Researcher: The target is a DUF4890 domain-containing protein from Flavihumibacter petaseus: MLVLMNCLFAPSFLLAQDKQKATPEERAASLTDWMKSKLQLTAEQEPKVKEINLKYAQNNEALKTAPGSKREKMKTLKADEASRDSELKAILTPEQYKIYQDSKAELKQKIKEKRKG

The starting minibinder is: SNEEESEELLRRAMLYNIYFYNLASNFLDFLDSDSESAEEDLERALRRFKREFNPDADADDDDDDDDDDDDFAELIDFMGALMIEFLKLLDQ

Predicted complex (target, then binder):
Amino acid sequence: MLVLMNCLFAPSFLLAQDKQKATPEERAASLTDWMKSKLQLTAEQEPKVKEINLKYAQNNEALKTAPGSKREKMKTLKADEASRDSELKAILTPEQYKIYQDSKAELKQKIKEKRKG
Amino acid sequence: SNEEESEELLRRAMLYNIYFYNLASNFLDFLDSDSESAEEDLERALRRFKREFNPDADADDDDDDDDDDDDFAELIDFMGALMIEFLKLLDQ
């Protein structure tokens, strides 16, 4: 039961063990469910957040095969992320948006801790 | 022999975790920065990750800057995997 705990906590290892890649739709749904619980989205907010997250997940996927240089696509990816954040800000209350931003900062800190080791 | 295979699997999983979170850190820096060096660091981290731990990918593209579309598509795939890991980390 406790054997290979590092392997169970290593998501990249799961990818090496014949992973199932989530579709853009599944990723958007997972993100929306997390935001619903974390931010306590209202019944009015939830479908709007879902629509935003789905749109940008699909835009990112389409960008894989879009024409243009890698540099142009990298700029588009960054711009799309900023646009998604802006659209979410318009839907969320100031308190919900602050919680969302604080969660992103917490994630960065956790990633740094896991990178160091 | 099974014990040696288990130790090697664990070692490879630990290395994969290190490279995965290094790539994740560079990706987050890329999103937050307008600097060209952040973009270059991300691309280098992605190439190292692909070379070491993506056996289904074409391993012979390790220094080909002319193959822009393949690198970008793999970055998008990585971004999807990273989002799922983000949600797991935030639920802890």
């Amino acid at each position: 039961m406790l054997v290979l705990m590092n392997c169970l906590f290593a998501p990249s290892f799961l990818l090496a063990q014949d992973k199932q890649k989530a579709t853009p739709e599944e990723r958007a749904a997972s993100l929306t469910d997390w935001m619903k619980s974390k931010l306590q989205l209202t019944a009015e907010q939830e479908p709007k957040v879902k629509e935003i997250n789905l749109k940008y997940a699909q835009n990112n996927e389409a960008l894989k095969t879009a024409p243009g240089s890698k540099r142009e696509k990298m700029k588009t990816l960054k711009a799309d992320e900023a646009s998604r954040d802006s659209e979410l800000k318009a839907i969320l209350t100031p308190e919900q948006y602050k919680i969302y931003q604080d969660s992103k900062a917490e994630l960065k800190q956790k990633i740094k801790e896991k990178r160091k080791g | 022999s099974n014990e040696e295979e288990s130790e090697e699997l664990l070692r490879r999983a630990m290395l994969y975790n290190i490279y995965f979170y290094n790539l994740a850190s560079n990706f987050l820096d890329f999103l937050d920065s307008d600097s060209e060096s952040a973009e270059e660091d991300l691309e280098r981290a992605l190439r190292r990750f692909k070379r070491e731990f993506n056996p289904d990918a074409d391993a012979d593209d390790d220094d080909d800057d002319d193959d822009d579309d393949d690198d970008f598509a793999e970055l998008i795939d990585f971004m999807g995997a990273l989002m799922i890991e983000f949600l797991k980390l935030l639920d802890q």

What does the site look like?

Modeller: Every structure and outcome here is computationally predicted; nothing is measured. The site is helical, with hydrophobic patches among many lysines and arginines. Binder helix 1 runs past target F13, I111 and R115, and helix 2 meets target R71 and M74. Binder helix 4 covers target L63 and L77 near its start, and W34 and L107 near its end.

Researcher: What does L10→M/F30→L/D69→E/D71→K in the binder do to binding?

Modeller: Predicted binding weakens, so the starting design remains the incumbent, the design to beat. Binder L30 keeps its backbone hydrogen bond to target K78 but loses the ring's packing there. Salt bridges to target K70 and K73 also disappear, and either loss could contribute.

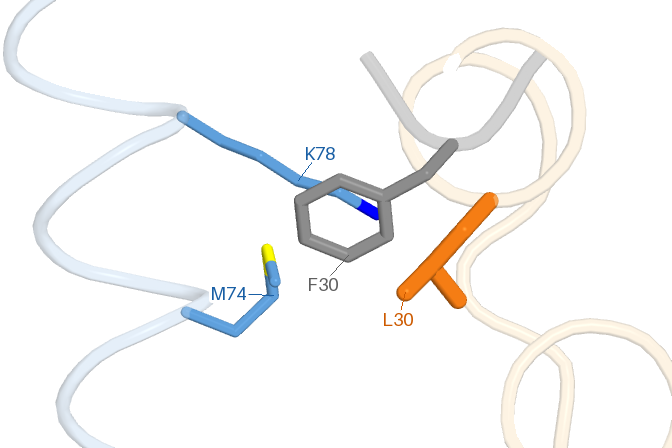
F30→L beside target M74 and K78, with the old side chain gray, the new orange and target residues blue. Only one of the repeated predictions is pictured each time, with dashes for its possible hydrogen bonds; a bond that most other predictions lack is treated as absent in the text.

Researcher: Tighter or looser after E36→D/F72→R/F86→L/D91→P?

Modeller: Looser, in the prediction. Unlike phenylalanine, binder R72 misses target L63, M74 and L77, and lies against K70 and K73, which plausibly repel it. The binder shifts, and salt bridges to target K70 and R71 break.

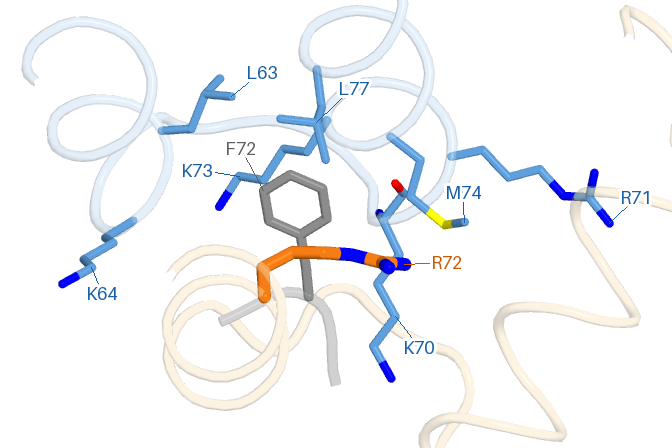
F72→R among target L63, K70, K73, M74 and L77.

Researcher: Does binding survive I18→R/D32→E/M83→Q/F86→M intact?

Modeller: Yes, and it is predicted to improve, making this variant the incumbent. Binder Q83 hydrogen-bonds to the backbone of target R27, using an amide that methionine lacks. The longer E32 keeps the salt bridge to target K108 and adds packing. Binder M86 retains target L107 but leaves I111, and R18 has no stable partner. No single mutation can take the credit.

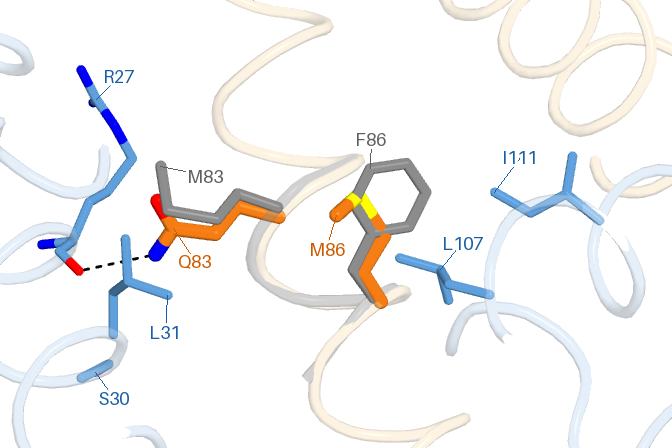
M83→Q/F86→M with target R27, L31, L107 and I111.

Researcher: What consequence does M14→L/I76→Y/M79→L/L87→M have?

Modeller: Modelled binding becomes weaker, and the incumbent stays. Binder Y76 gains hydrogen bonds to target R27 and E61, and L79 still meets target L77. However, position 87 loses target L31, and binder D68 and F72 lose interactions with target K70. The bulky tyrosine may gain its bonds at its neighbours' expense.

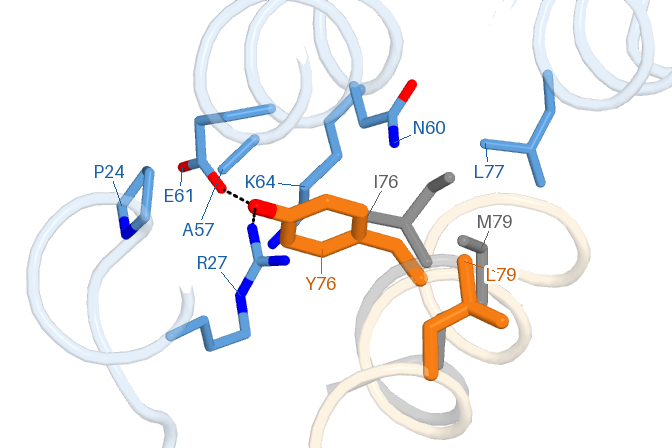
I76→Y/M79→L with target R27, E61, K64 and L77.

Researcher: Is binding tighter or looser with L28→F/E39→Q/F72→I/Q83→D?

Modeller: Neither, really, by the prediction, so nothing carries forward. Binder I72 loses target L63, M74 and L77, and D83 loses the bond to target R27. Meanwhile, binder F28 spreads onto target L107 and I111, and Q39 reaches target R71, perhaps compensating.

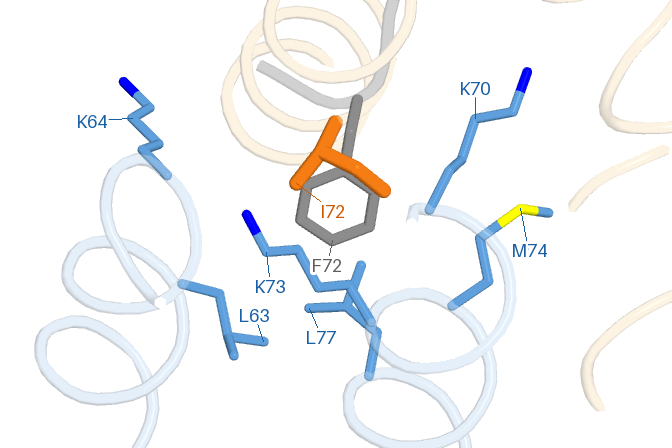
F72→I among target L63, K70, K73, M74 and L77.

Researcher: Does binding hold up under E43→L/G80→N?

Modeller: Yes, it is computed to be about the same, and the incumbent stands. Binder L43 adds packing against target K70, and N80 supplies a side chain that hydrogen-bonds to target R27. Possibly offsetting this, target K70 loses binder F72 and has the positive binder R47 nearby.

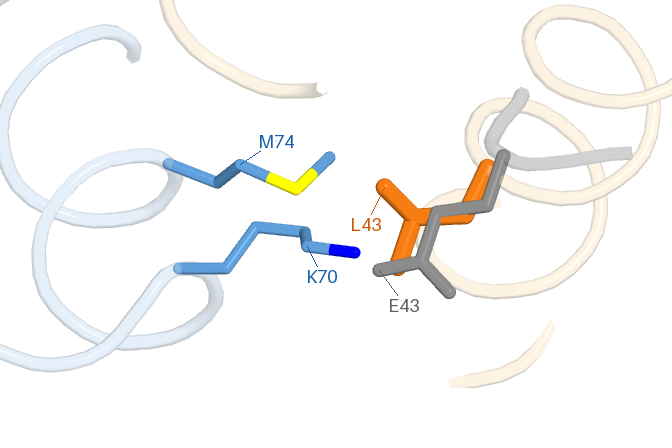
E43→L beside target K70 and M74.

Researcher: How does E39→R/L87→I affect binding?

Modeller: Predicted binding becomes stronger, and both mutations join the incumbent. Binder R39 lies along target R71 and M74, so its long chain may pack well enough to outweigh the like charge. Binder I87 keeps target W34 while releasing S30 and L31. Elsewhere, binder Y16 and N22 gain hydrogen bonds to the target's S12 backbone and R115, respectively. Which mutation helps is unresolved.

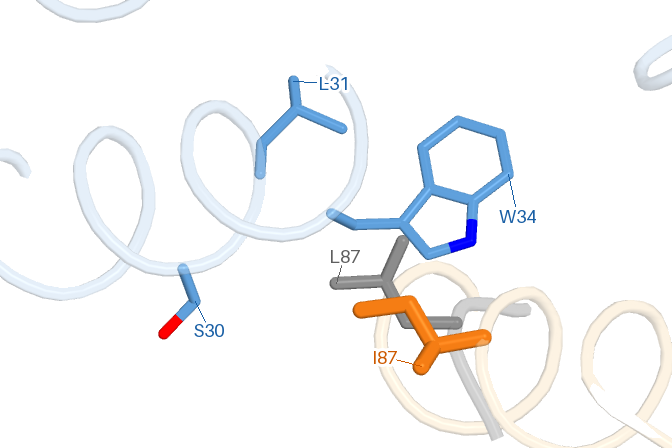
L87→I beside target S30, L31 and W34.

Researcher: Tighter or looser after D34→N/R39→W?

Modeller: Looser, as modelled, so both are dropped. Binder N34 gains a hydrogen bond to target K78, but W39 trades target R71 for K70, and binder L42 and E43 lose target M74. The rigid indole may disturb how helix 2 sits.

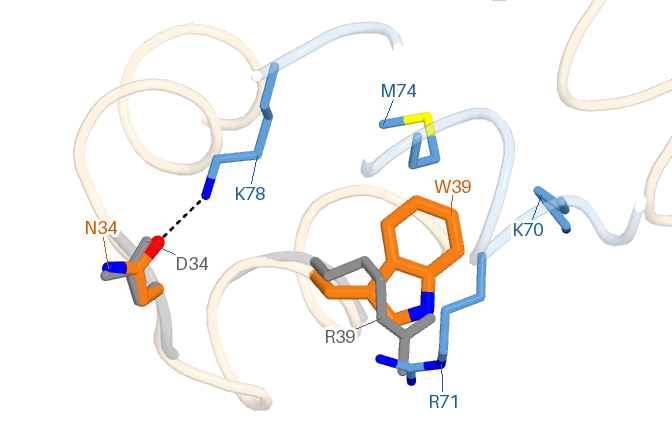
D34→N/R39→W with target K70, R71, M74 and K78.

Researcher: Does binding survive E36→D/D91→R?

Modeller: Yes, essentially intact in the prediction, leaving the incumbent in place. Binder D36, though shorter, still forms the salt bridge to target R71. Position 91 gives up only a glancing contact with target W34.

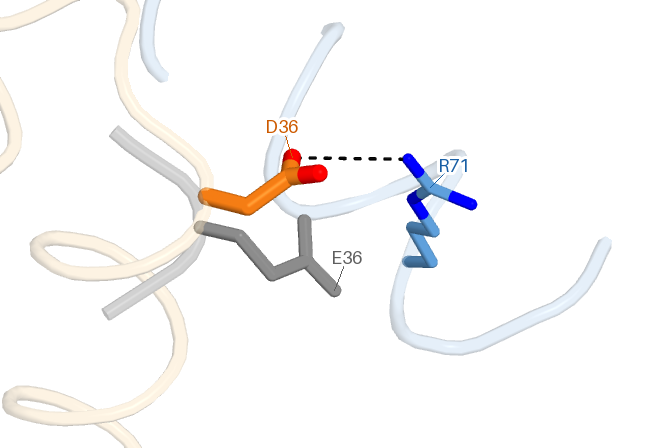
E36→D beside target R71.

Researcher: What follows from L9→R/Y21→A/E32→M/L90→E?

Modeller: Predicted binding becomes far weaker, and the variant is discarded. Without its ring, binder position 21 loses target I111, and neutral M32 cannot form the salt bridge to target K108. Binder E90 pairs with target K38, but brings charge onto W34 and L107, near the acidic E106. The binder also shifts, and the blame cannot be apportioned.

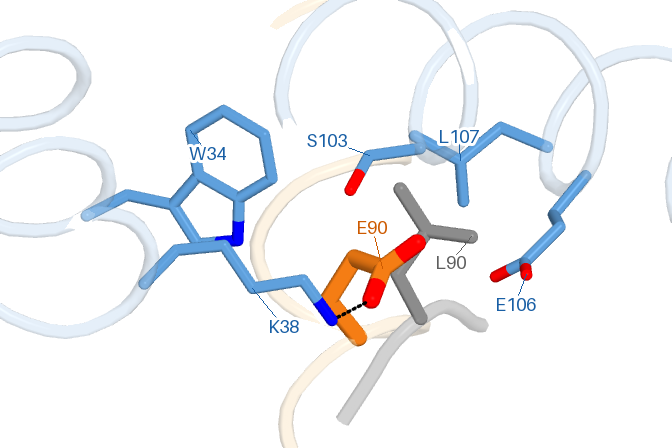
L90→E among target W34, K38, E106 and L107.

Researcher: Tighter or looser with L10→I/D34→S/L42→V/G80→D?

Modeller: Neither, really; computed binding roughly matches the incumbent, which stays. Binder I10 and S34 hardly engage the target, and V42 preserves contact with target M74. Binder D80 gains a salt bridge to target R27, while N22 loses its hydrogen bond to target R115.

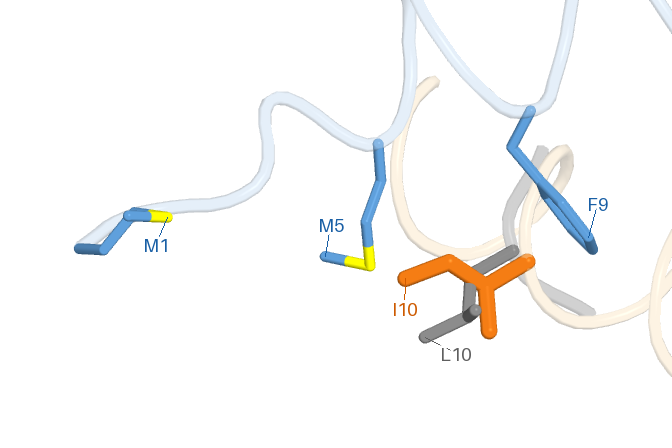
L10→I with target M1, M5 and F9.

Researcher: Does binding come through L75→R/Q83→E intact?

Modeller: No, it is predicted to weaken greatly, and neither is kept. The binder cannot be placed reliably, so its new contacts are unknown. In the incumbent, L75 only grazes target M74 and L77, while Q83 bonds to the backbone of target R27. Glutamate cannot donate that bond, but an earlier variant tolerates aspartate there, so suspicion also falls on the arginine.

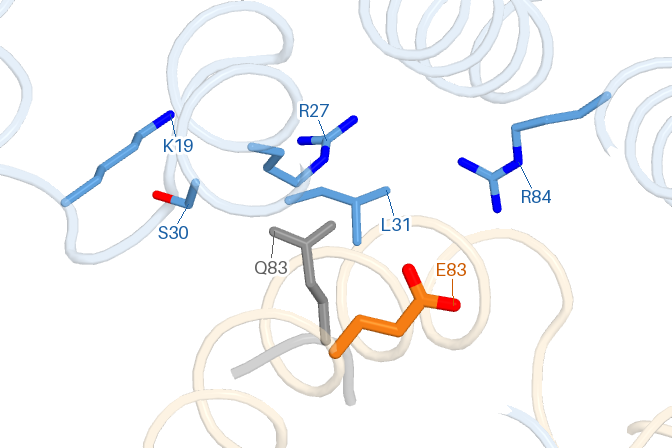
Q83→E with target R27, S30 and L31.

Researcher: What does R39→E/P55→E/L75→A/G80→A do to binding?

Modeller: Modelled binding becomes far weaker, so the incumbent remains. Binder E39 forms a salt bridge to target R71 but loses its packing, A80 meets target R27, and E55 and A75 have no lasting partners. These contacts hardly explain so large a drop. With L75 replaced again, one possibility is that it supports the binder's own fold.

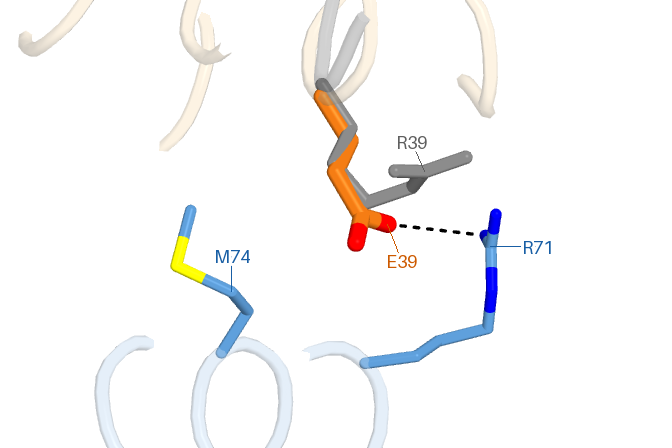
R39→E beside target R71 and M74.

Researcher: Tighter or looser after N22→Q/L28→M/D34→E/N54→Q?

Modeller: Neither, really, in the prediction, and none is adopted. Binder M28 covers target L107 and K108 as leucine does, and positions 34 and 54 remain peripheral. Binder Q22 loses the hydrogen bond to target R115, suggesting that bond is dispensable.

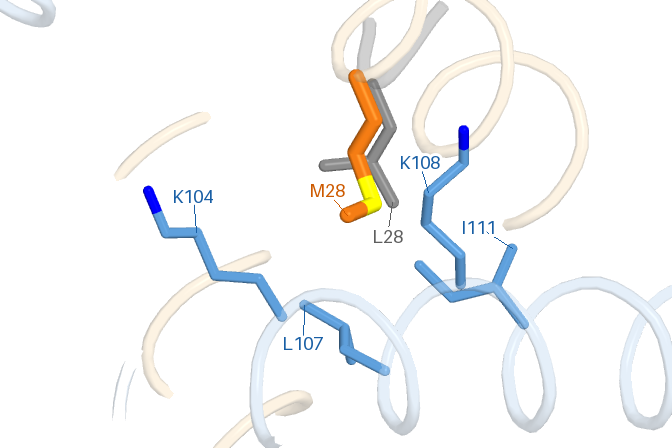
L28→M beside target L107, K108 and I111.

Researcher: Does binding survive F20→I/Y21→A/F30→L/L82→Q intact?

Modeller: No, predicted binding weakens sharply, and the incumbent stays. No dependable arrangement of the complex emerges. The variant removes aromatic rings that rest on target S12, on I111, K114 and R115, and on M74 and K78, and makes binder position 82 polar. Losing so much hydrophobic surface together is a plausible cause.

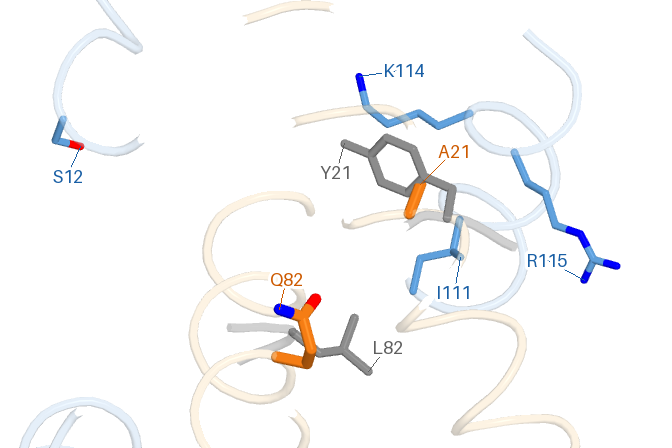
Y21→A/L82→Q with target S12, I111, K114 and R115.

Researcher: What consequence does S25→E/D68→N have?

Modeller: Practically none for predicted binding, so the incumbent is unchanged. Binder E25 replaces a hydrogen bond to target R115 with a salt bridge, while binder N22 loses its bond to that arginine, perhaps an even trade. Binder N68 merely brushes target K70.

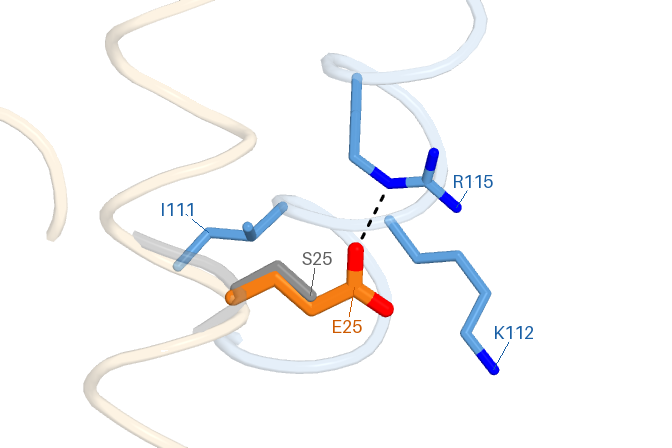
S25→E beside target I111, K112 and R115.

Researcher: Tighter or looser with S25→E/D63→E?

Modeller: Neither, really, as computed, and the incumbent holds. The same exchange occurs at target R115, and binder loop position 63 makes no persistent contact. Together, these two variants suggest that glutamate at 25 offers no advantage over serine.

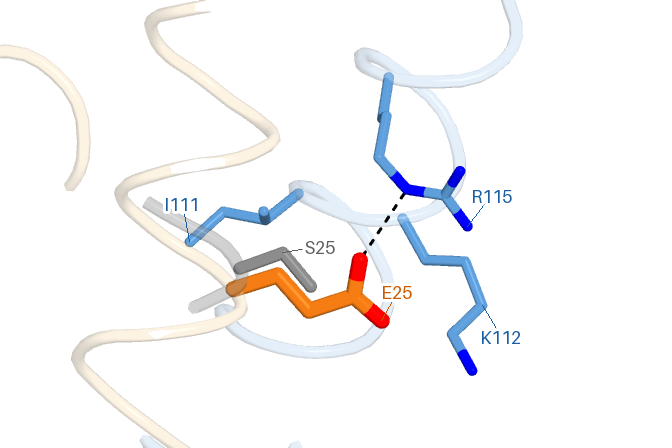
S25→E with target I111, K112 and R115.

Researcher: Which design is best overall?

Modeller: The one carrying I18→R/D32→E/E39→R/M83→Q/F86→M/L87→I, predicted to bind far better than the start: SNEEESEELLRRAMLYNRYFYNLASNFLDFLESDSESAREDLERALRRFKREFNPDADADDDDDDDDDDDDFAELIDFMGALQIEMIKLLDQ

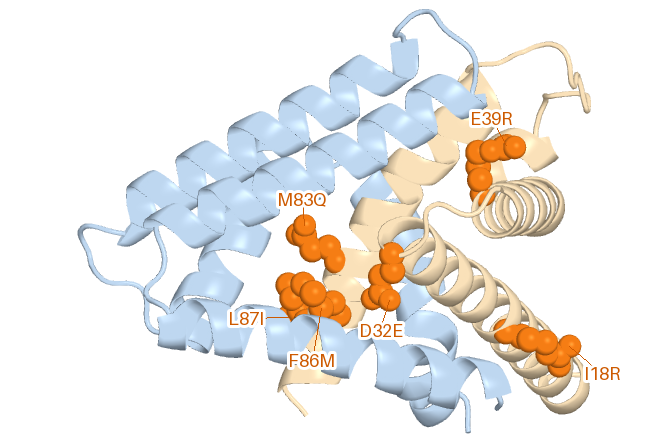
The final complex, with the target pale blue, the binder pale orange and side chains that differ from the start as orange spheres.

Researcher: What does this target want from a binder?

Modeller: The predictions favor hydrophobic packing bordered by acidic residues, though grouped mutations make each assignment tentative. They favor aromatics at binder 21, against target I111, K114 and R115, and at 30, against target M74 and K78. Binder 72 and 76 suit nonpolar side chains near target L77, while binder M86, I87 and L90 cover target W34 and L107.

Around these patches, binder acids at 32, 36, 69 and 71 pair with target K108, R71, K73 and K70, respectively. The improved variants also bring glutamine at 83, bonding to the target's R27 backbone, and arginine at 39, whose packing appears to count for more than charge matching.

The predictions argue against stripping the helix 1 aromatics, replacing binder L75, or putting positive charge at 71 or 72, an acid at 90, or bulky rings at 39 or 76. An added hydrogen bond or salt bridge, as at binder 25 or 80, need not improve predicted binding, so each is best weighed against the contacts lost with it.